User: The target is a DUF503 domain-containing protein: MNVGVCKLTLRLPENQNLKGKRRVVKSLCERIRIKFNVAIAEVGNNDKWQVATLGITCVSNSNRQVEQALDQVISYIEVSRMDVEMVECEVEAISGF
The starting binder is a nanobody: QGQLVESGGGLVQPGGSLRLSCADAGDRFSFFAMAWYRQAPGKERELVARIGIPGKTKYADFVKGRFTISRDNAKSTLYLQMNSLKPEDTAMYYCARETVSSYGGILLYWGQGTRVTVSA

Modelled complex:
């Protein structure tokens, strides 16, 4: 059993308030849950207007498949939202369960 | 932790080309968005180009297709291909890594810079 983990930090350079940030993040997470077989949540910078840290996890029977699934989510975020910038993305595949 | 070291600067004639490199001594290069900044004498540092983690690029308006940012994650190296150089491109060029601070928010970590001089 293999577990993929991604910690992704986004910048929202044009966002003007906390309510606006939370709406963008909620919308993004909801769409990702619908399109991909992953768990996703905001896990850091929750009180920042222009920064959000997301945790993303998936499970598969191979490290290649978990890495591909996370890469697909990351690519979707980058092309689907022009109002966010990826700053940091830590990706790890954990095996041996 | 991973220091950024720029190279490839030098003296070049107008219309010439240079390729700048930035080696990251750290072991997590692929986790970060990277950028090139420049600073001309008496001016503030300004963004030249940014490359994201999947590789989406963004350029300052003054670049106008003359420069290309790229990265090689296997070599932990960031590049700037600079073509059609002009005297106004004369500056110190800095590699930058975007990071998350311990207090939250985004910080830039800078290299030491490499000098580019464009003159006849």
């Amino acid at each position: 059993m293999n577990v993929g983990v991604c910690k992704l930090t986004l910048r929202l350079p044009e966002n003007q308030n906390l309510k606006g940030k939370r709406r963008v993040v909620k919308s993004l997470c909801e769409r990702i849950r619908i399109k991909f077989n992953v768990a996703i949540a905001e896990v850091g910078n929750n009180d920042k207007w222009q920064v959000a840290t997301l945790g993303i996890t998936c499970v598969s029977n191979s490290n290649r498949q978990v890495e591909q699934a996370l890469d697909q989510v990351i690519s979707y975020i980058e092309v689907s939202r022009m109002d966010v910038e990826m700053v940091e993305c830590e990706v790890e595949a954990i095996s041996g369960f | 932790q991973g220091q950024l070291v720029e190279s490839g600067g030098g003296l070049v004639q107008p219309g010439g080309s240079l390729r700048l490199s930035c080696a990251d001594a750290g072991d997590r290069f692929s986790f970060f968005a990277m950028a090139w900044y420049r600073q001309a004498p008496g001016k503030e540092r300004e963004l030249v180009a940014r490359i994201g983690i999947p590789g989406k690029t963004k350029y300052a308006d003054f670049v106008k297709g003359r420069f290309t940012i790229s990265r090689d994650n296997a070599k932990s190296t960031l590049y700037l291909q600079m073509n059609s150089l002009k005297p106004e491109d004369t500056a110190m060029y800095y590699c930058a890594r975007e990071t998350v601070s311990s207090y939250g928010g985004i910080l830039l970590y800078w290299g030491q810079g490499t000098r580019v001089t464009v003159s006849a």
Where do they meet?

Expert: Mainly along the target strand from E85 to E90. The nanobody's CDR1 pairs with it backbone to backbone, CDR2 spans that strand and the helix bearing target E78, and CDR3 reaches target T9, R11, N45 and V51. Numbering is sequential along each chain, not by an antibody scheme. All structures and binding effects here come from computation rather than measurement.

User: Binder F32, in CDR1, rests against target E88. Is binding worse or better with F32I?

Expert: Worse, as predicted, so the start remains the running best. The mutant has no reliably modelled pose, though one possibility is that branched isoleucine fits beside E88 less well than a flat ring.

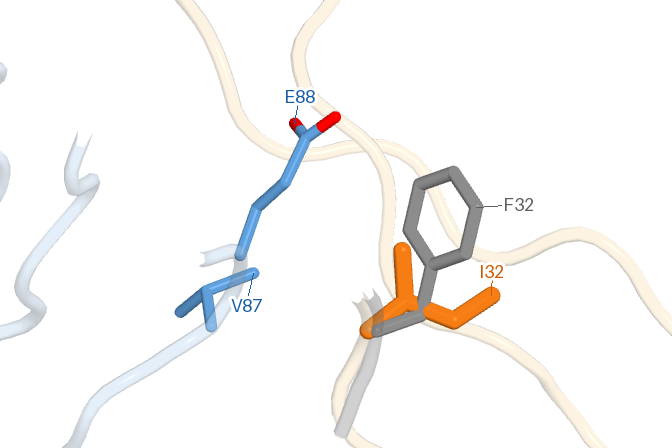
F32I near target V87 and E88, with the old side chain gray, the new one orange and target residues blue. Each close-up shows one of several predicted models, with close polar atoms joined by dashes; only those that persist from model to model count as bonds in the text.

User: Binder P54 in CDR2 touches target E78 and M86, while I106 in CDR3 covers target R11, V51 and V87. Which way does binding move with P54Y plus I106T?

Expert: Predicted binding falls sharply, and no dependable pose emerges. Tyrosine may crowd the helix, or threonine may cover too little nonpolar surface, but the pair cannot be separated.

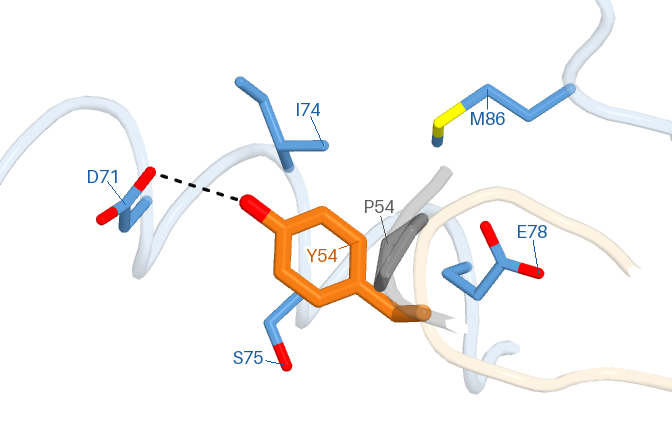
P54Y with target D71, I74, S75, E78 and M86.

User: Back at binder F32, against target E88, is binding better after F32H, or not?

Expert: Better, yes, in the prediction, and this becomes the running best. H32 still lies against E88, which gains a hydrogen bond from the backbone of binder V100. A compact polar ring probably suits this acidic neighbor.

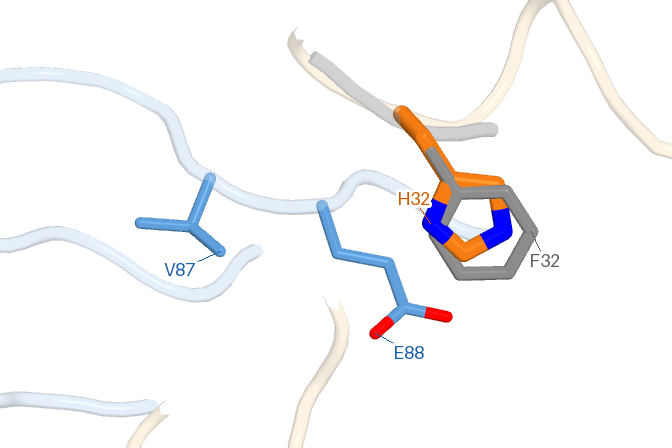
F32H beside target V87 and E88.

User: Binder H32 touches target E88, and the backbone of G105 in CDR3 hydrogen-bonds to target N45. Any penalty from H32W with G105S?

Expert: Yes, a large predicted penalty. The nanobody's placement becomes uncertain, so contacts cannot explain it. Tryptophan could be too bulky, though serine may contribute.

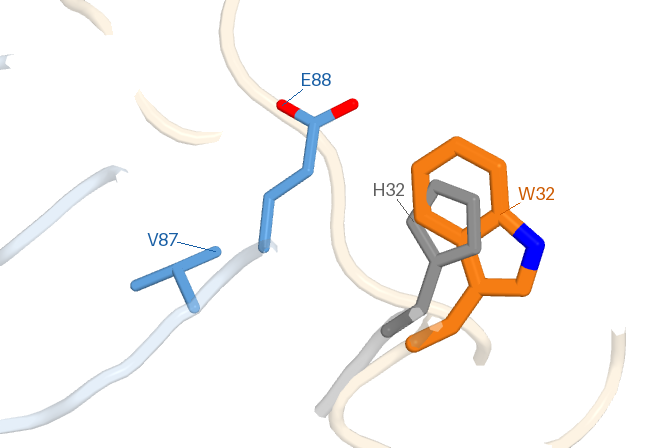
H32W beside target V87 and E88.

User: Binder I106 lies over target R11, V51 and V87. Sort I106D: stronger binder, weaker binder, or no change.

Expert: Weaker, as modelled. D106 forms a salt bridge with R11 but leaves both valines. Binder E98 loses its own bridge to R11, and G105 its bond to target N45. The new charge pair apparently cannot repay those losses.

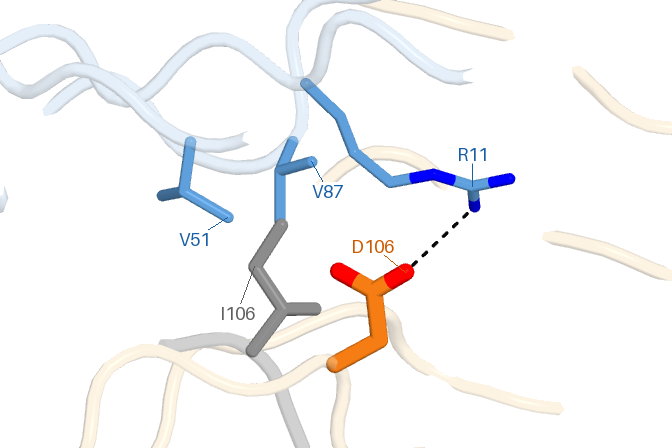
I106D with target R11, V51 and V87.

User: In CDR1, F31 pairs backbones with target C89 and touches C89 and E90. Binder P54 now contacts target I74 and E78. Is binding worse or better with F31R and P54V?

Expert: Far better by prediction, and both join H32 in the running best. R31 keeps the backbone pairing, V54 sits against target S75 and E78, and the backbones of binder I53 and V54 bond to E78, although G105 loses its bond to target N45. Proline lacks a backbone NH, so replacing it plausibly helps the loop grip the carboxylate. Neither substitution is tested alone, however.

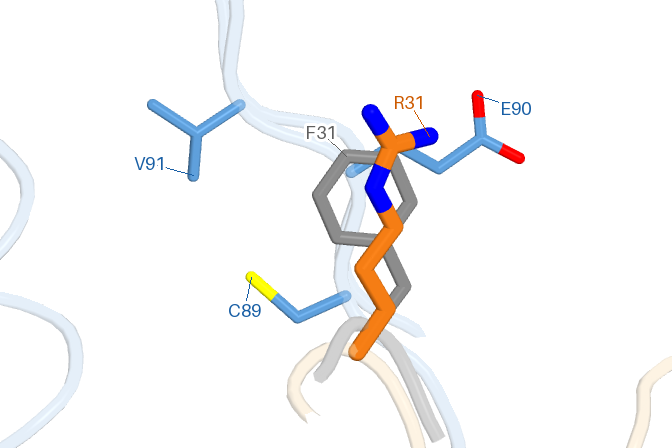
F31R with target C89, E90 and V91.

User: Besides bonding to E78, I53 in CDR2 nestles against target M86, E88 and C89. E98 in CDR3 has a salt bridge to target R11. In which direction do I53P and E98Y together take binding?

Expert: Steeply downward, in the prediction. P53 keeps the packing but cannot donate the bond to E78, and Y98 trades the salt bridge for contact with target V87. Binder V54 and R50 also lose hydrogen bonds, suggesting wider damage to the polar network.

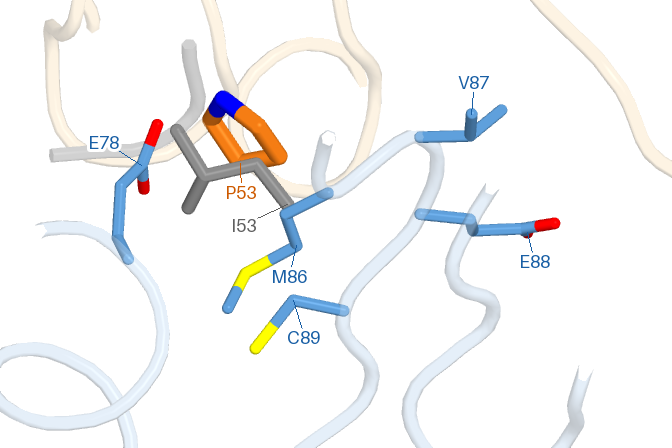
I53P among target E78, M86, V87, E88 and C89.

User: R50 in CDR2 sits near target R11, touches E85 and bonds to the M86 backbone. Binder I53 holds the contacts just described. Is binding better after R50A with I53Q, or not?

Expert: It is predicted to be far worse, with no trustworthy pose. Alanine cannot make arginine's hydrogen bond, and glutamine brings polarity to a partly nonpolar patch, so either might be responsible.

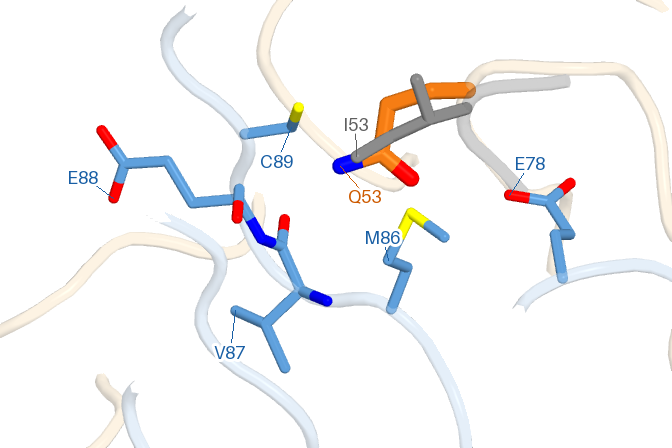
I53Q among target E78, M86, V87, E88 and C89.

User: Binder H32 leans on target E88, and binder I106 on R11, V51 and V87. Do H32S and I106E together carry a penalty?

Expert: Yes, a computed penalty. S32 only grazes the strand, while E106 bridges to R11 and leaves the valines. Binder R28 and T99 gain polar contacts as E98 and V100 lose some. The resemblance to I106D suggests lost nonpolar cover is part of the cost.

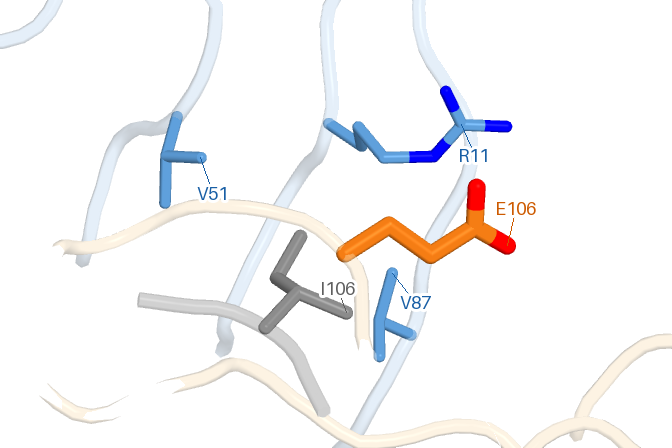
I106E with target R11, V51 and V87.

User: G52 in CDR2 hardly reaches target E78. V100 in CDR3 touches target T9 and E88, with a backbone bond to the latter. Is G52N plus V100L stronger, weaker or unchanged?

Expert: Much weaker, as predicted. N52 bonds to E78, and L100 keeps T9 and the backbone bond. Despite gains elsewhere, binder I53 loses its E78 bond and E88 contact. Asparagine may disturb the loop, but leucine could also be at fault.

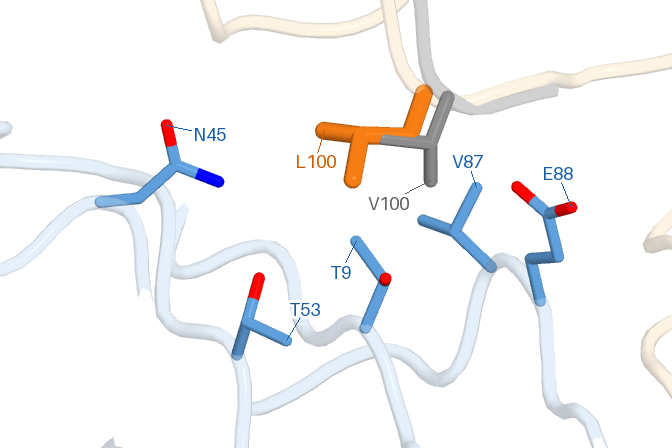
V100L with target T9, N45, T53, V87 and E88.

User: Binder R50 touches target E85 and bonds to the M86 backbone, but lies near positively charged R11. Worse or better with R50H alone?

Expert: Far worse, by prediction. H50 merely brushes R11, and both strand contacts vanish, though binder T99 gains a bond to target E88. Arginine's reach seems to matter more than relief from repulsion.

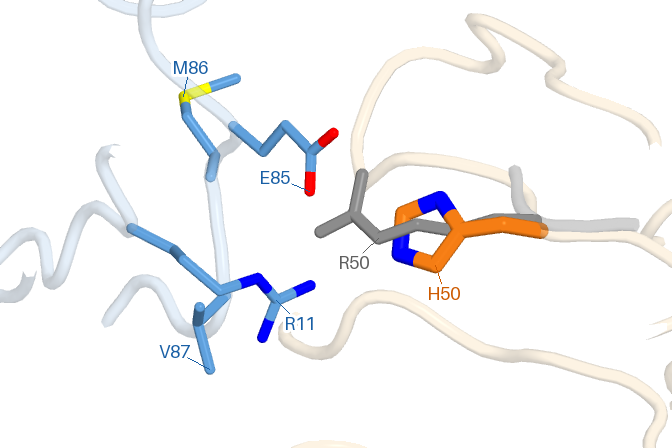
R50H with target R11, E85, M86 and V87.

User: Binder G105 now scarcely meets target N45, and I106 still covers target R11, V51 and V87. Which way does binding go with G105D and I106Y?

Expert: Upward: predicted binding improves, and the running best takes both. D105 forms a salt bridge with target K48, while Y106 lies against R11 and V87. Binder T99 bonds to target E88, although binder E98 loses its R11 bridge and sits near acidic target E85. The pair may work by adding a charge partner while preserving cover over V87, with the individual shares unknown.

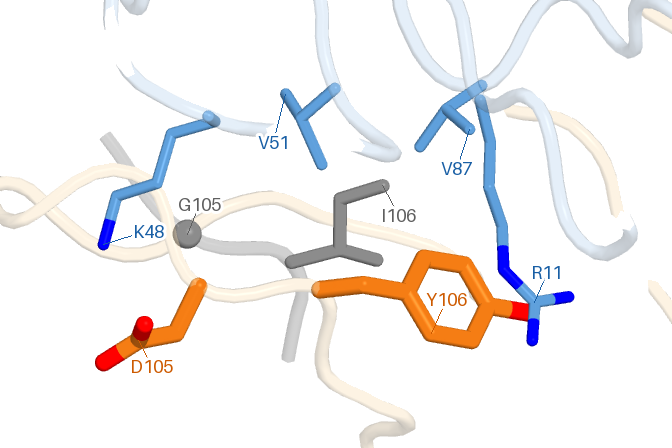
I106Y and G105D with target R11, K48, V51 and V87.

User: T99 in CDR3 now hydrogen-bonds to target E88. Is binding better after T99N, or not?

Expert: Not better; the prediction is about the same, so T99 stays. N99 only skims target V87 and E88. Binder A33 loses its V87 packing and D105 its salt bridge, but V100 gains contact with target V51 and V87, perhaps compensating.

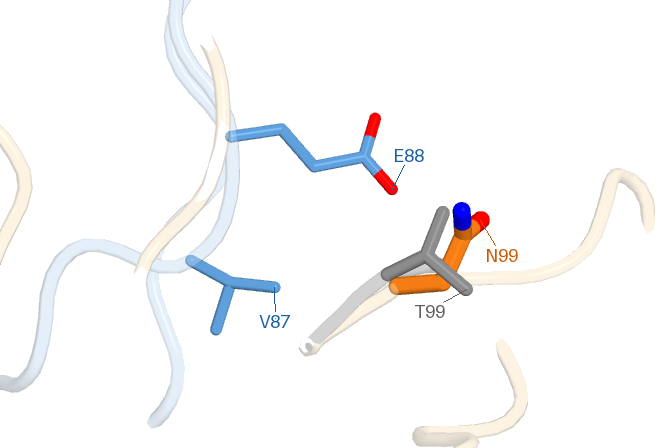
T99N near target V87 and E88.

User: Binder V54 touches target S75 and E78, and its backbone bonds to E78. Any penalty from V54F?

Expert: Yes, a penalty is expected. F54 keeps that bond and spreads across target D71, I74 and S75, but binder K56 loses its backbone bond to E78. The larger ring may shift the loop out of its preferred seat.

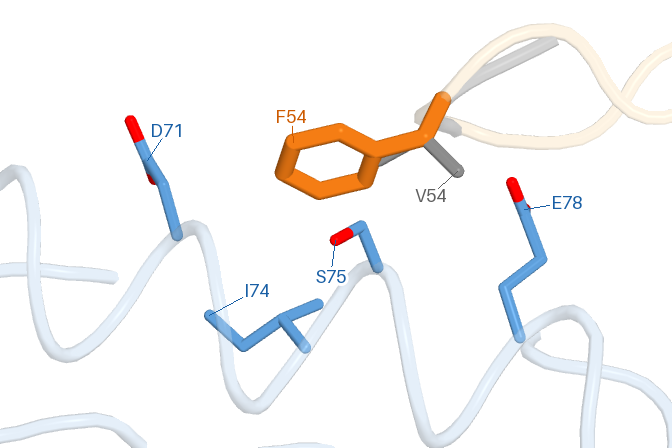
V54F with target D71, I74, S75 and E78.

User: Y103 in CDR3 bonds through its backbone to target K48. Does Y103R belong under stronger, weaker or no change?

Expert: No appreciable predicted change, so Y103 stays. R103 makes the same bond, which probably depends little on the side chain.

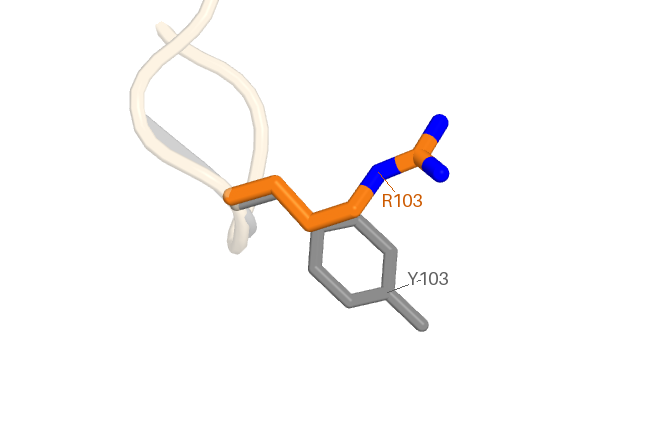
Y103R, with no target residue close enough to be drawn.

User: R28 in CDR1 has only a glancing contact with target E90. Is binding worse or better with R28I?

Expert: Neither; it is computed to be about the same, and R28 stays. I28 has no lasting target contact, suggesting a peripheral position. Elsewhere, binder V100 gains target V51 while D105 loses its salt bridge.

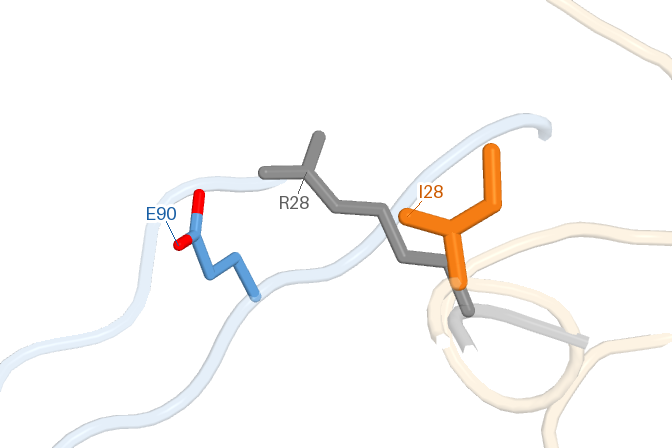
R28I with target E90.

User: Binder R31 touches target C89 and pairs with its backbone, while L108 in CDR3 has no stable target contact. What is the direction of any change with R31Y plus L108A?

Expert: Downward: predicted binding deteriorates. Y31 keeps the C89 contacts and adds target E90, binder V100 gains target V51, and A108 stays uninvolved. The contacts do not explain the decline.

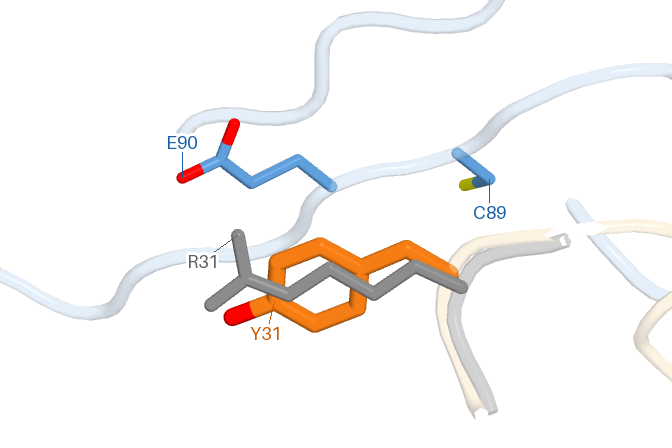
R31Y beside target C89 and E90.

User: A33 in CDR1 touches target V87 and pairs with its backbone. Binder R50 has a salt bridge to target E85 and a bond to the M86 backbone. Is binding better after A33F with R50H, or not?

Expert: No, it is predicted to be far worse. F33 keeps the pairing and contacts target E78 and M86, but H50 disengages, and binder K56, K58 and D105 lose polar contacts. R50H alone is already very costly in an earlier background, so the effect of A33F is unclear.

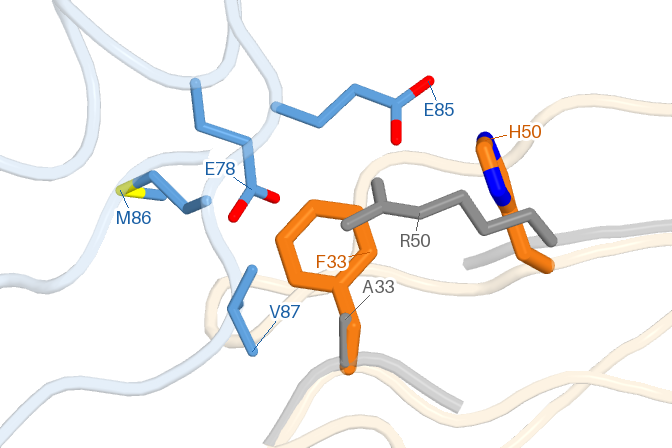
A33F and R50H with target E78, E85, M86 and V87.

User: Which design comes out best overall?

Expert: The one carrying F31R, F32H, P54V, G105D and I106Y. It is predicted to bind far better than the start, with a confidently modelled interface: QGQLVESGGGLVQPGGSLRLSCADAGDRFSRHAMAWYRQAPGKERELVARIGIVGKTKYADFVKGRFTISRDNAKSTLYLQMNSLKPEDTAMYYCARETVSSYGDYLLYWGQGTRVTVSA

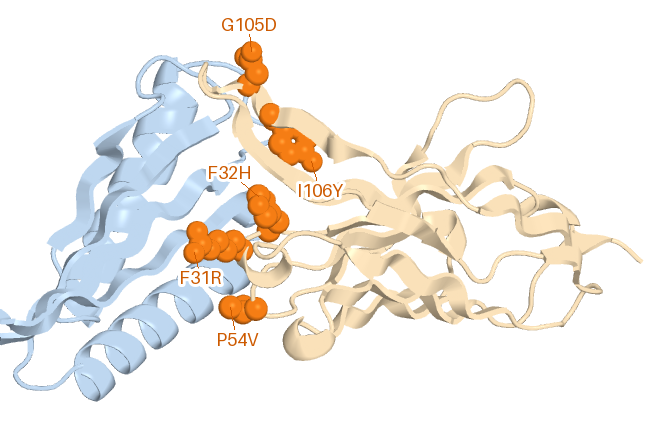
The whole final complex, with the target pale blue, the binder pale orange and side chains that differ from the start as orange spheres.

User: What does this target want from a binder?

Expert: The predictions favor backbone pairing from binder positions 31 and 33 to target C89 and V87, with arginine and alanine there in the best design. Between them, histidine at 32 suits target E88 better than phenylalanine or isoleucine.

In CDR2, they favor a long, positive R50 reaching target E85 and the M86 backbone, with binder K58 also pairing with E85. The backbone of binder residues 53 to 56 gathers around target E78, with nonpolar isoleucine at 53 and modestly sized valine at 54.

In CDR3, they favor an uncharged, sizeable side chain at 106 over target R11 and V87, with tyrosine doing best alongside an aspartate at 105 facing target K48. Binder positions 28, 99 and 103 tolerate the substitutions tried.

They argue against shortening R50, putting an acid at 106 or placing an aromatic ring at 54. On evidence from paired substitutions only, they also discourage proline at 53 or 54, where the loop offers its backbone NH groups to target E78.